Designing a nanobody against an Enterococcus amidase

The target is N-acetylmuramoyl-L-alanine amidase from Enterococcus thailandicus: MVKIINNSVCRGVAGKRVGNVKGVVIHNTWTNTTAEQEMNRLACMSAKQLEAGFAHYYADENTIVRTEDTFNRAWHVANTDGNNSYIGYEVRGNRETPKAVFLQAEQNIFWQAAQDLRFYGLPVNR

The starting nanobody, numbered sequentially rather than by an antibody scheme: QVQLQESGGGLVQAGGSLRLSCAASGSISSIDIVGWYRQAPGKQREFVAISYNGRTNYAGSVKGRFTISRDNAKNTVYLQMNSLEPEDTAVYYCNVYRDDNDYWGQGTQVTVSA

A model of the two together, with the target as the first chain:
Amino acid sequence: MVKIINNSVCRGVAGKRVGNVKGVVIHNTWTNTTAEQEMNRLACMSAKQLEAGFAHYYADENTIVRTEDTFNRAWHVANTDGNNSYIGYEVRGNRETPKAVFLQAEQNIFWQAAQDLRFYGLPVNR
Amino acid sequence: QVQLQESGGGLVQAGGSLRLSCAASGSISSIDIVGWYRQAPGKQREFVAISYNGRTNYAGSVKGRFTISRDNAKNTVYLQMNSLEPEDTAVYYCNVYRDDNDYWGQGTQVTVSA
């Protein structure tokens, strides 16, 4: 049973979406940090520092953290449409992350993305 | 496995209100996605309302008039329908989505007369 934390530490600094959610974007963090470590890092950042980027969700093998409300934008990709219309997810993992840990984190994020796609009435496709 | 039973439908005049209930045979948690859909004669089933993890969303045609809610202690999902219009006439279906599975009730008829 994965742990779920909803804590809007990004404080809506990217504003509300213009238009509808169109889909999801999943990235690796390229770090070995846990989802709660990512949450704590973001919680300490100013609004200006958050402009450097953040996702809606961070996941590891044990925990999924929603760091920003999906009704709001995140700064998770380098283009306006992606930030405005997509939900962003970051999965724990770099070369130092054990394969089993990464695969479980990936499964947790796929589960969360499917939940969000269903909530927004979108097809659950990869 | 979840079994769902809708109730609360009926005949009502335009401008009136109804509250639909959906009783579930097992526990419903905040990570379960619950929703209401409706189907009018000759039309495809359409989305009405959805609730997930403390959040709700609505079809544009019902936003502001309908409210989805749930009572975890009673494993029951509700749809409060206010300011009903003849266009709301349909069979209303309760839905629970859990672990890539959909569970549906048998539906309850709502008829709104002018």

All structures and binding effects here are computed, and would need experiments to confirm them.

1. For predicted binding, is I50T/R55H an upgrade or a downgrade? A downgrade, so the starting design remains the parent, our best so far. In the binder's CDR2 loop, T50 still touches target F119. H55 hydrogen-bonds to target R66 but gives up arginine's salt bridge to target D69, a plausible cost.

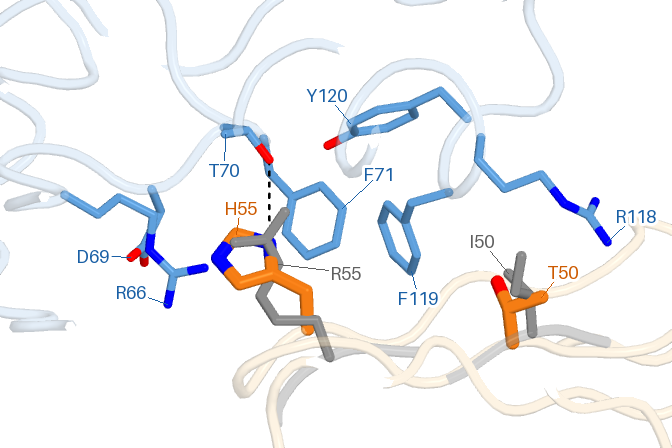
I50T/R55H near target R66, D69 and F119, with old side chains gray, new ones orange and target residues blue. The close-ups each come from a single predicted structure, whose polar contacts are dashed; the text goes by what most predictions agree on, which may be fewer bonds.

2. Is it true that I50T alone would impair recognition? No, predicted recognition holds steady, and the parent stays. Binder T50 and N57 gain hydrogen bonds to the target's F119 backbone, perhaps offset by those that binder N53 and N95 lose. This points to R55H as the liability in round 1.

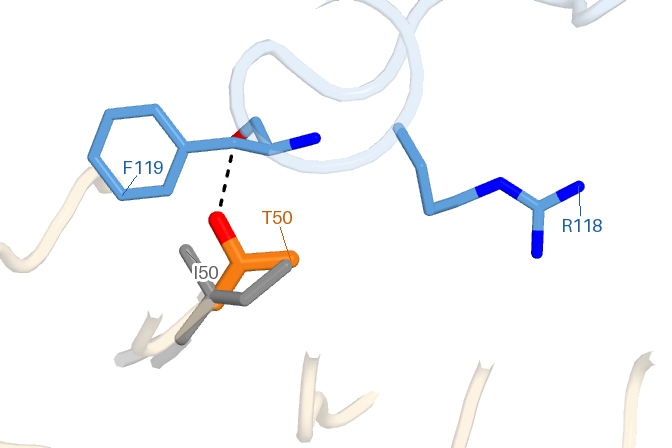
I50T beside target R118 and F119.

3. Is N57V a tighter or looser binder than the parent? Far looser, by prediction. Asparagine at this CDR2 position rests against target F119. Valine cannot offer the same polar interactions, but the variant has no reliable modelled placement, so the cause is uncertain.

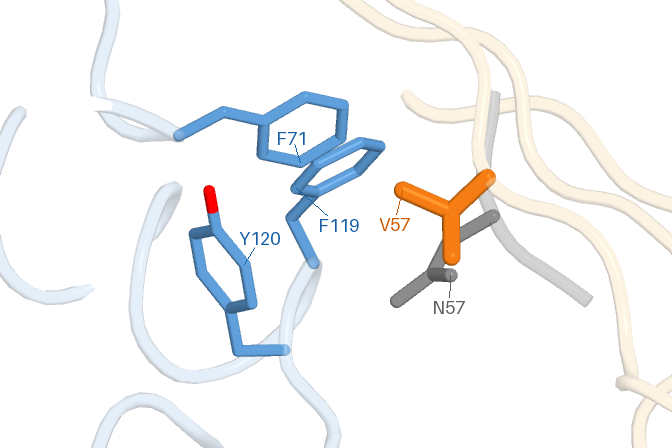
N57V near target F71, F119 and Y120.

4. Does N53L gain or lose affinity? It loses predicted affinity. This CDR2 asparagine hydrogen-bonds to target N6, whereas leucine only grazes target I4, N6 and R66. A greasy side chain seems to earn little in this largely polar spot.

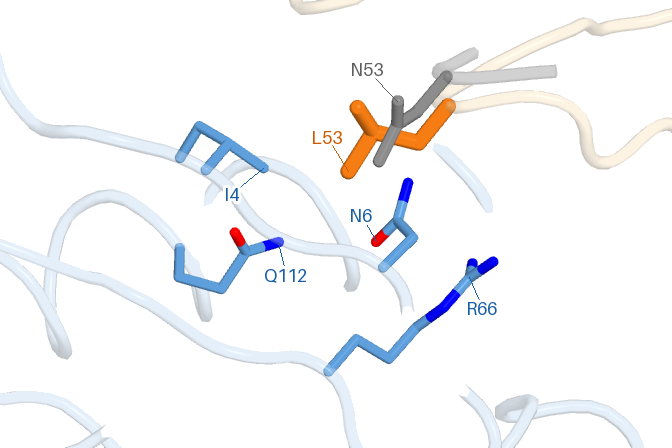
N53L near target I4, N6 and R66.

5. Is I50Q a step up or down for binding? A predicted step down. Glutamine keeps the contact with target F119, and new hydrogen bonds appear elsewhere, so the contacts don't explain the decline. A long, flexible side chain may fit here less well than a compact, branched one.

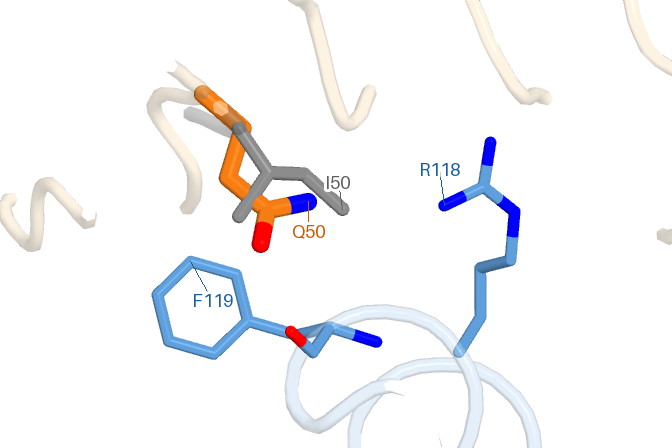
I50Q beside target R118 and F119.

6. Would N57D/D102M impair recognition? Yes, the predicted damage is severe, and no convincing complex emerges. Aspartate brings a charge beside target F119, while methionine in CDR3 cannot keep D102's salt bridge to target R118. Either replacement could be responsible.

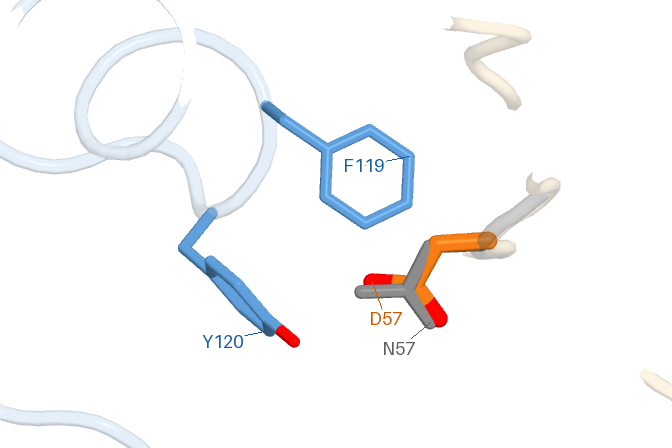
N57D overlaid on the parent's pose, near target F119 and Y120.

7. Does I31L/I33V bind more tightly or more loosely? More tightly in the prediction, and it becomes the parent. In CDR1, L31 loses isoleucine's packing against target W111 but keeps the backbone hydrogen bond to target Q115. The smaller V33 still meets target Q115 and R118. Elsewhere, binder N57 hydrogen-bonds to the target's F119 backbone, binder Y97 reaches target A114, and binder D99 hydrogen-bonds to target W111. The pair may let neighbouring loops settle closer, though neither replacement can take sole credit.

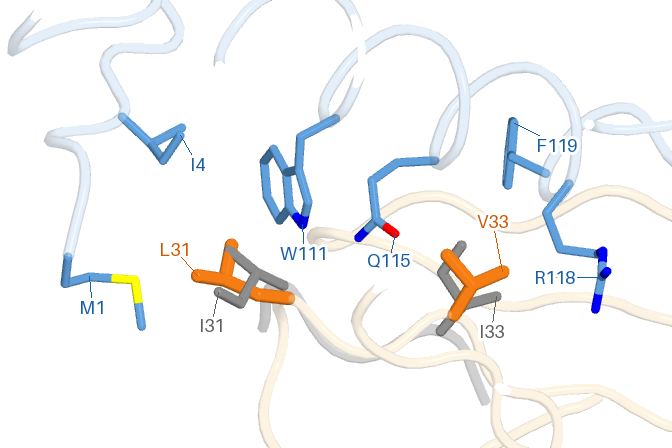
I31L/I33V near target W111, Q115 and R118.

8. Does I50V gain or lose affinity against this new parent? Neither; computed affinity is conserved, and the parent stays. The shorter valine still reaches target F119, while binder R55 loses touch with target F71 at little apparent cost.

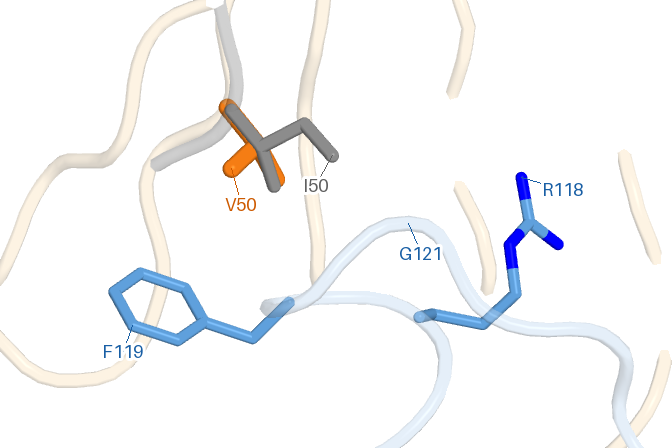
I50V near target R118, F119 and G121.

9. Is V33L/Y52R an upgrade or a downgrade? A large predicted downgrade, with no dependable binding geometry. In CDR2, Y52 hydrogen-bonds to target Q112 and lies against target Q115 and F119. Arginine sacrifices that ring, and leucine may crowd binder position 33, but this round cannot separate the effects.

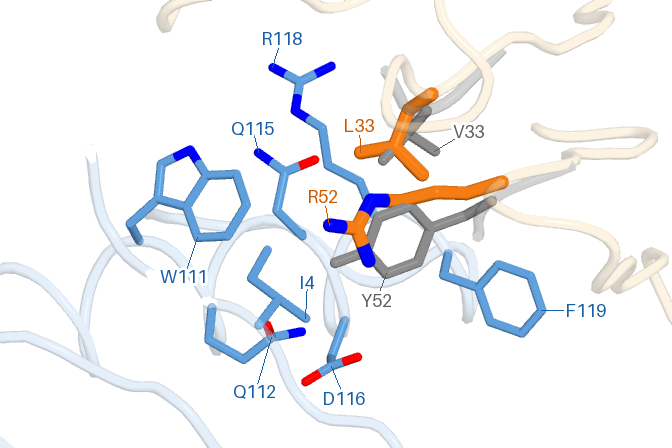
V33L/Y52R among target Q112, Q115, R118 and F119.

10. Is it true that V33Y/D99I would weaken recognition? True, predicted recognition falls sharply. Tyrosine may be too bulky for valine's place against target Q115 and R118, and isoleucine in CDR3 cannot reproduce aspartate's hydrogen bond to target W111. Without a trustworthy pose, both explanations are tentative.

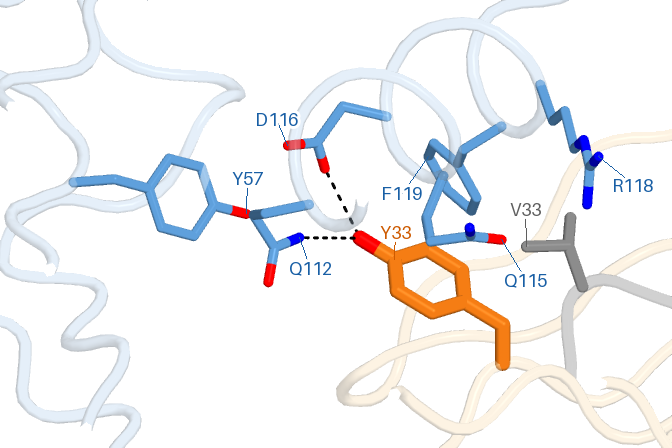
V33Y near target Q115, R118 and F119.

11. Is Y97K tighter or looser than the parent? Much looser, as modelled, and its placement is unresolved. This CDR3 tyrosine lies across target A114, Q115 and R118. Lysine removes the broad ring and brings a positive charge near that arginine, both plausible penalties.

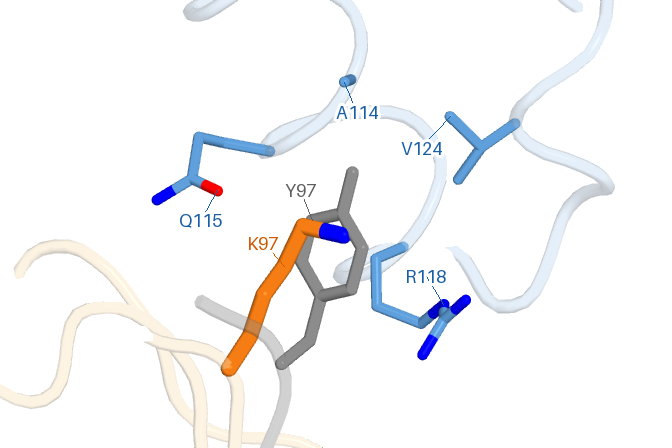
Y97K overlaid on the parent's pose, near target A114, Q115 and R118.

12. Does I50T gain or lose affinity with I31L/I33V in place? It gains predicted affinity and is carried forward. Threonine keeps isoleucine's packing against target F119 and adds a hydrogen bond to its backbone. Binder V33 now touches that ring too, binder R55 trades contact with target F71 for a salt bridge to target D116, and binder N57 reaches target Y120. Unlike in round 2, no hydrogen bonds are lost elsewhere, which may explain why the same replacement now helps.

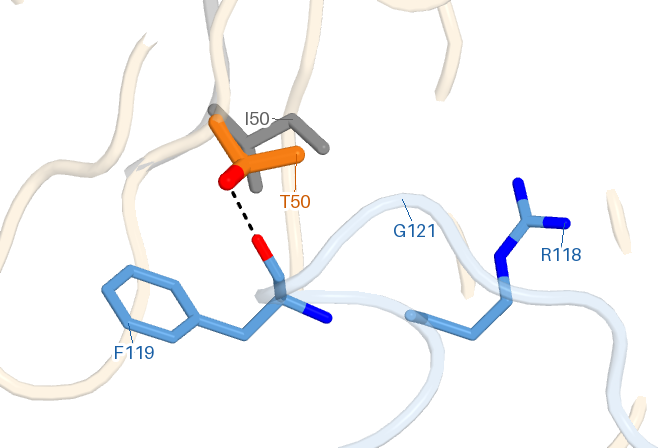
I50T near target R118, F119 and G121.

13. On this parent, is N57V an upgrade or a downgrade? Neither; it is a predicted sideways move and is not kept. Valine gives up the hydrogen bond to the target's F119 backbone but touches target F71 as well as F119 and Y120. Binder R55 returns to target F71 and loses its bridge to target D116. Extra packing seems to balance the lost polar contacts. The contrast with round 3 shows how much a replacement depends on its surroundings.

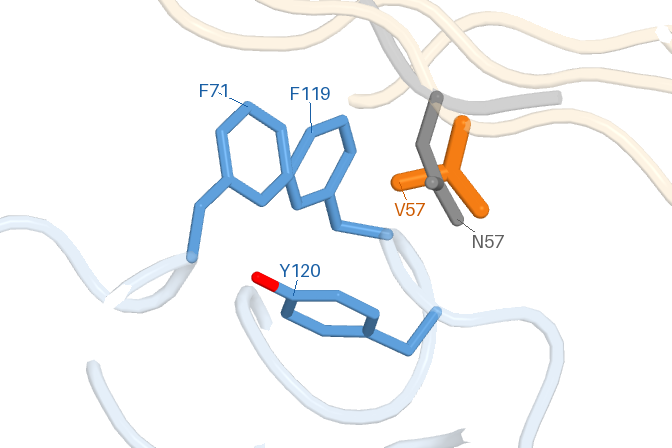
N57V beside target F71, F119 and Y120.

14. Would N53E/N57V impair recognition? No, predicted recognition improves, and this becomes the parent. Binder N53 only brushes target I4, N6 and R66, whereas E53 forms a salt bridge with that arginine. V57 repeats its aromatic contacts, while binder R55 gains target F71 and loses its packing on target R66 and bridge to target D116. Since N57V alone is neutral on the same parent, glutamate probably supplies the gain, at least alongside valine.

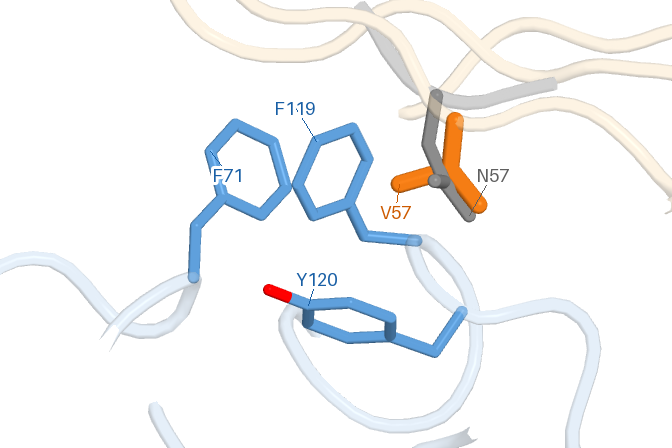
N57V with target F71, F119 and Y120.

15. Is V33A/D102F a tighter or looser binder? Far looser by prediction, with no credible docked arrangement. Alanine offers less surface to target Q115, R118 and F119, and phenylalanine cannot form the salt bridge to target R118. As in round 6, binder D102 is not replaced alone, so its share is unknown.

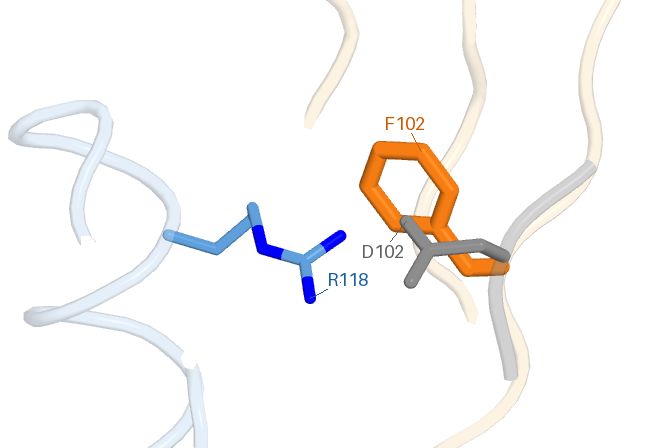
D102F overlaid on the parent's pose, beside target R118.

16. Does V33H/Y97T gain or lose affinity? It loses predicted affinity heavily, and its pose is uncertain. Histidine puts a polar ring where valine fits against target Q115, R118 and F119, while threonine is probably too short to span target A114, Q115 and R118 as tyrosine does. Either could hurt.

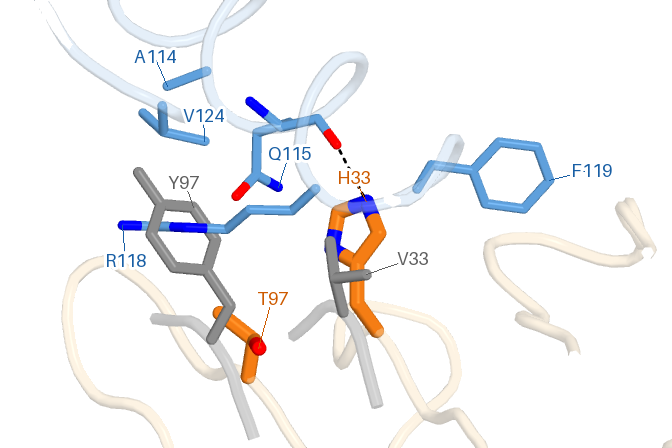
V33H/Y97T near target A114, Q115, R118 and F119.

The best design comes from round 14 and carries I31L/I33V/I50T/N53E/N57V. It has a confidently modelled interface and is predicted to bind far better than the start.

Its sequence is: QVQLQESGGGLVQAGGSLRLSCAASGSISSLDVVGWYRQAPGKQREFVATSYEGRTVYAGSVKGRFTISRDNAKNTVYLQMNSLEPEDTAVYYCNVYRDDNDYWGQGTQVTVSA

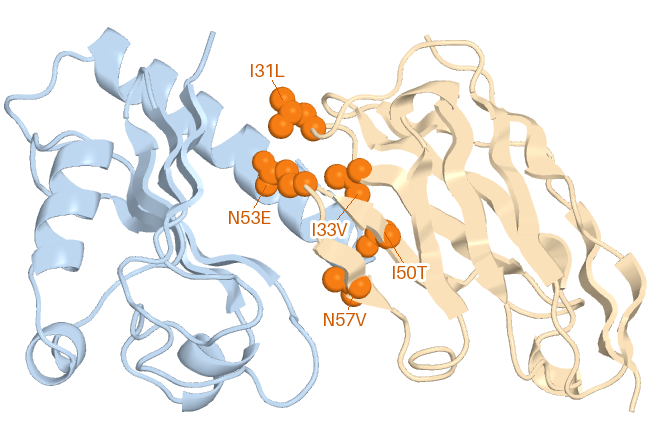
The final complex, with the target pale blue, the binder pale orange and side chains that differ from the start as orange spheres.

The predictions favor a binder that wraps the target's helical Q115, R118 and F119. That means compact hydrophobic V33 paired with L31 in CDR1, and tyrosines at binder positions 52 and 97. Binder T50 combines packing with a hydrogen bond to the target backbone. Once these are present, binder position 57 accepts valine or asparagine against the target's aromatic patch.

Around that core, the favored design has acidic side chains: binder E53 for target R66, D102 for target R118 and D99 for target W111, although the last two are never tested alone. The predictions also favor keeping binder R55, and avoiding glutamine at 50, leucine at 53 and lysine at 97. Aspartate at 57, arginine at 52, and anything tried at 33 besides valine or isoleucine look risky too, though that evidence comes only from paired replacements.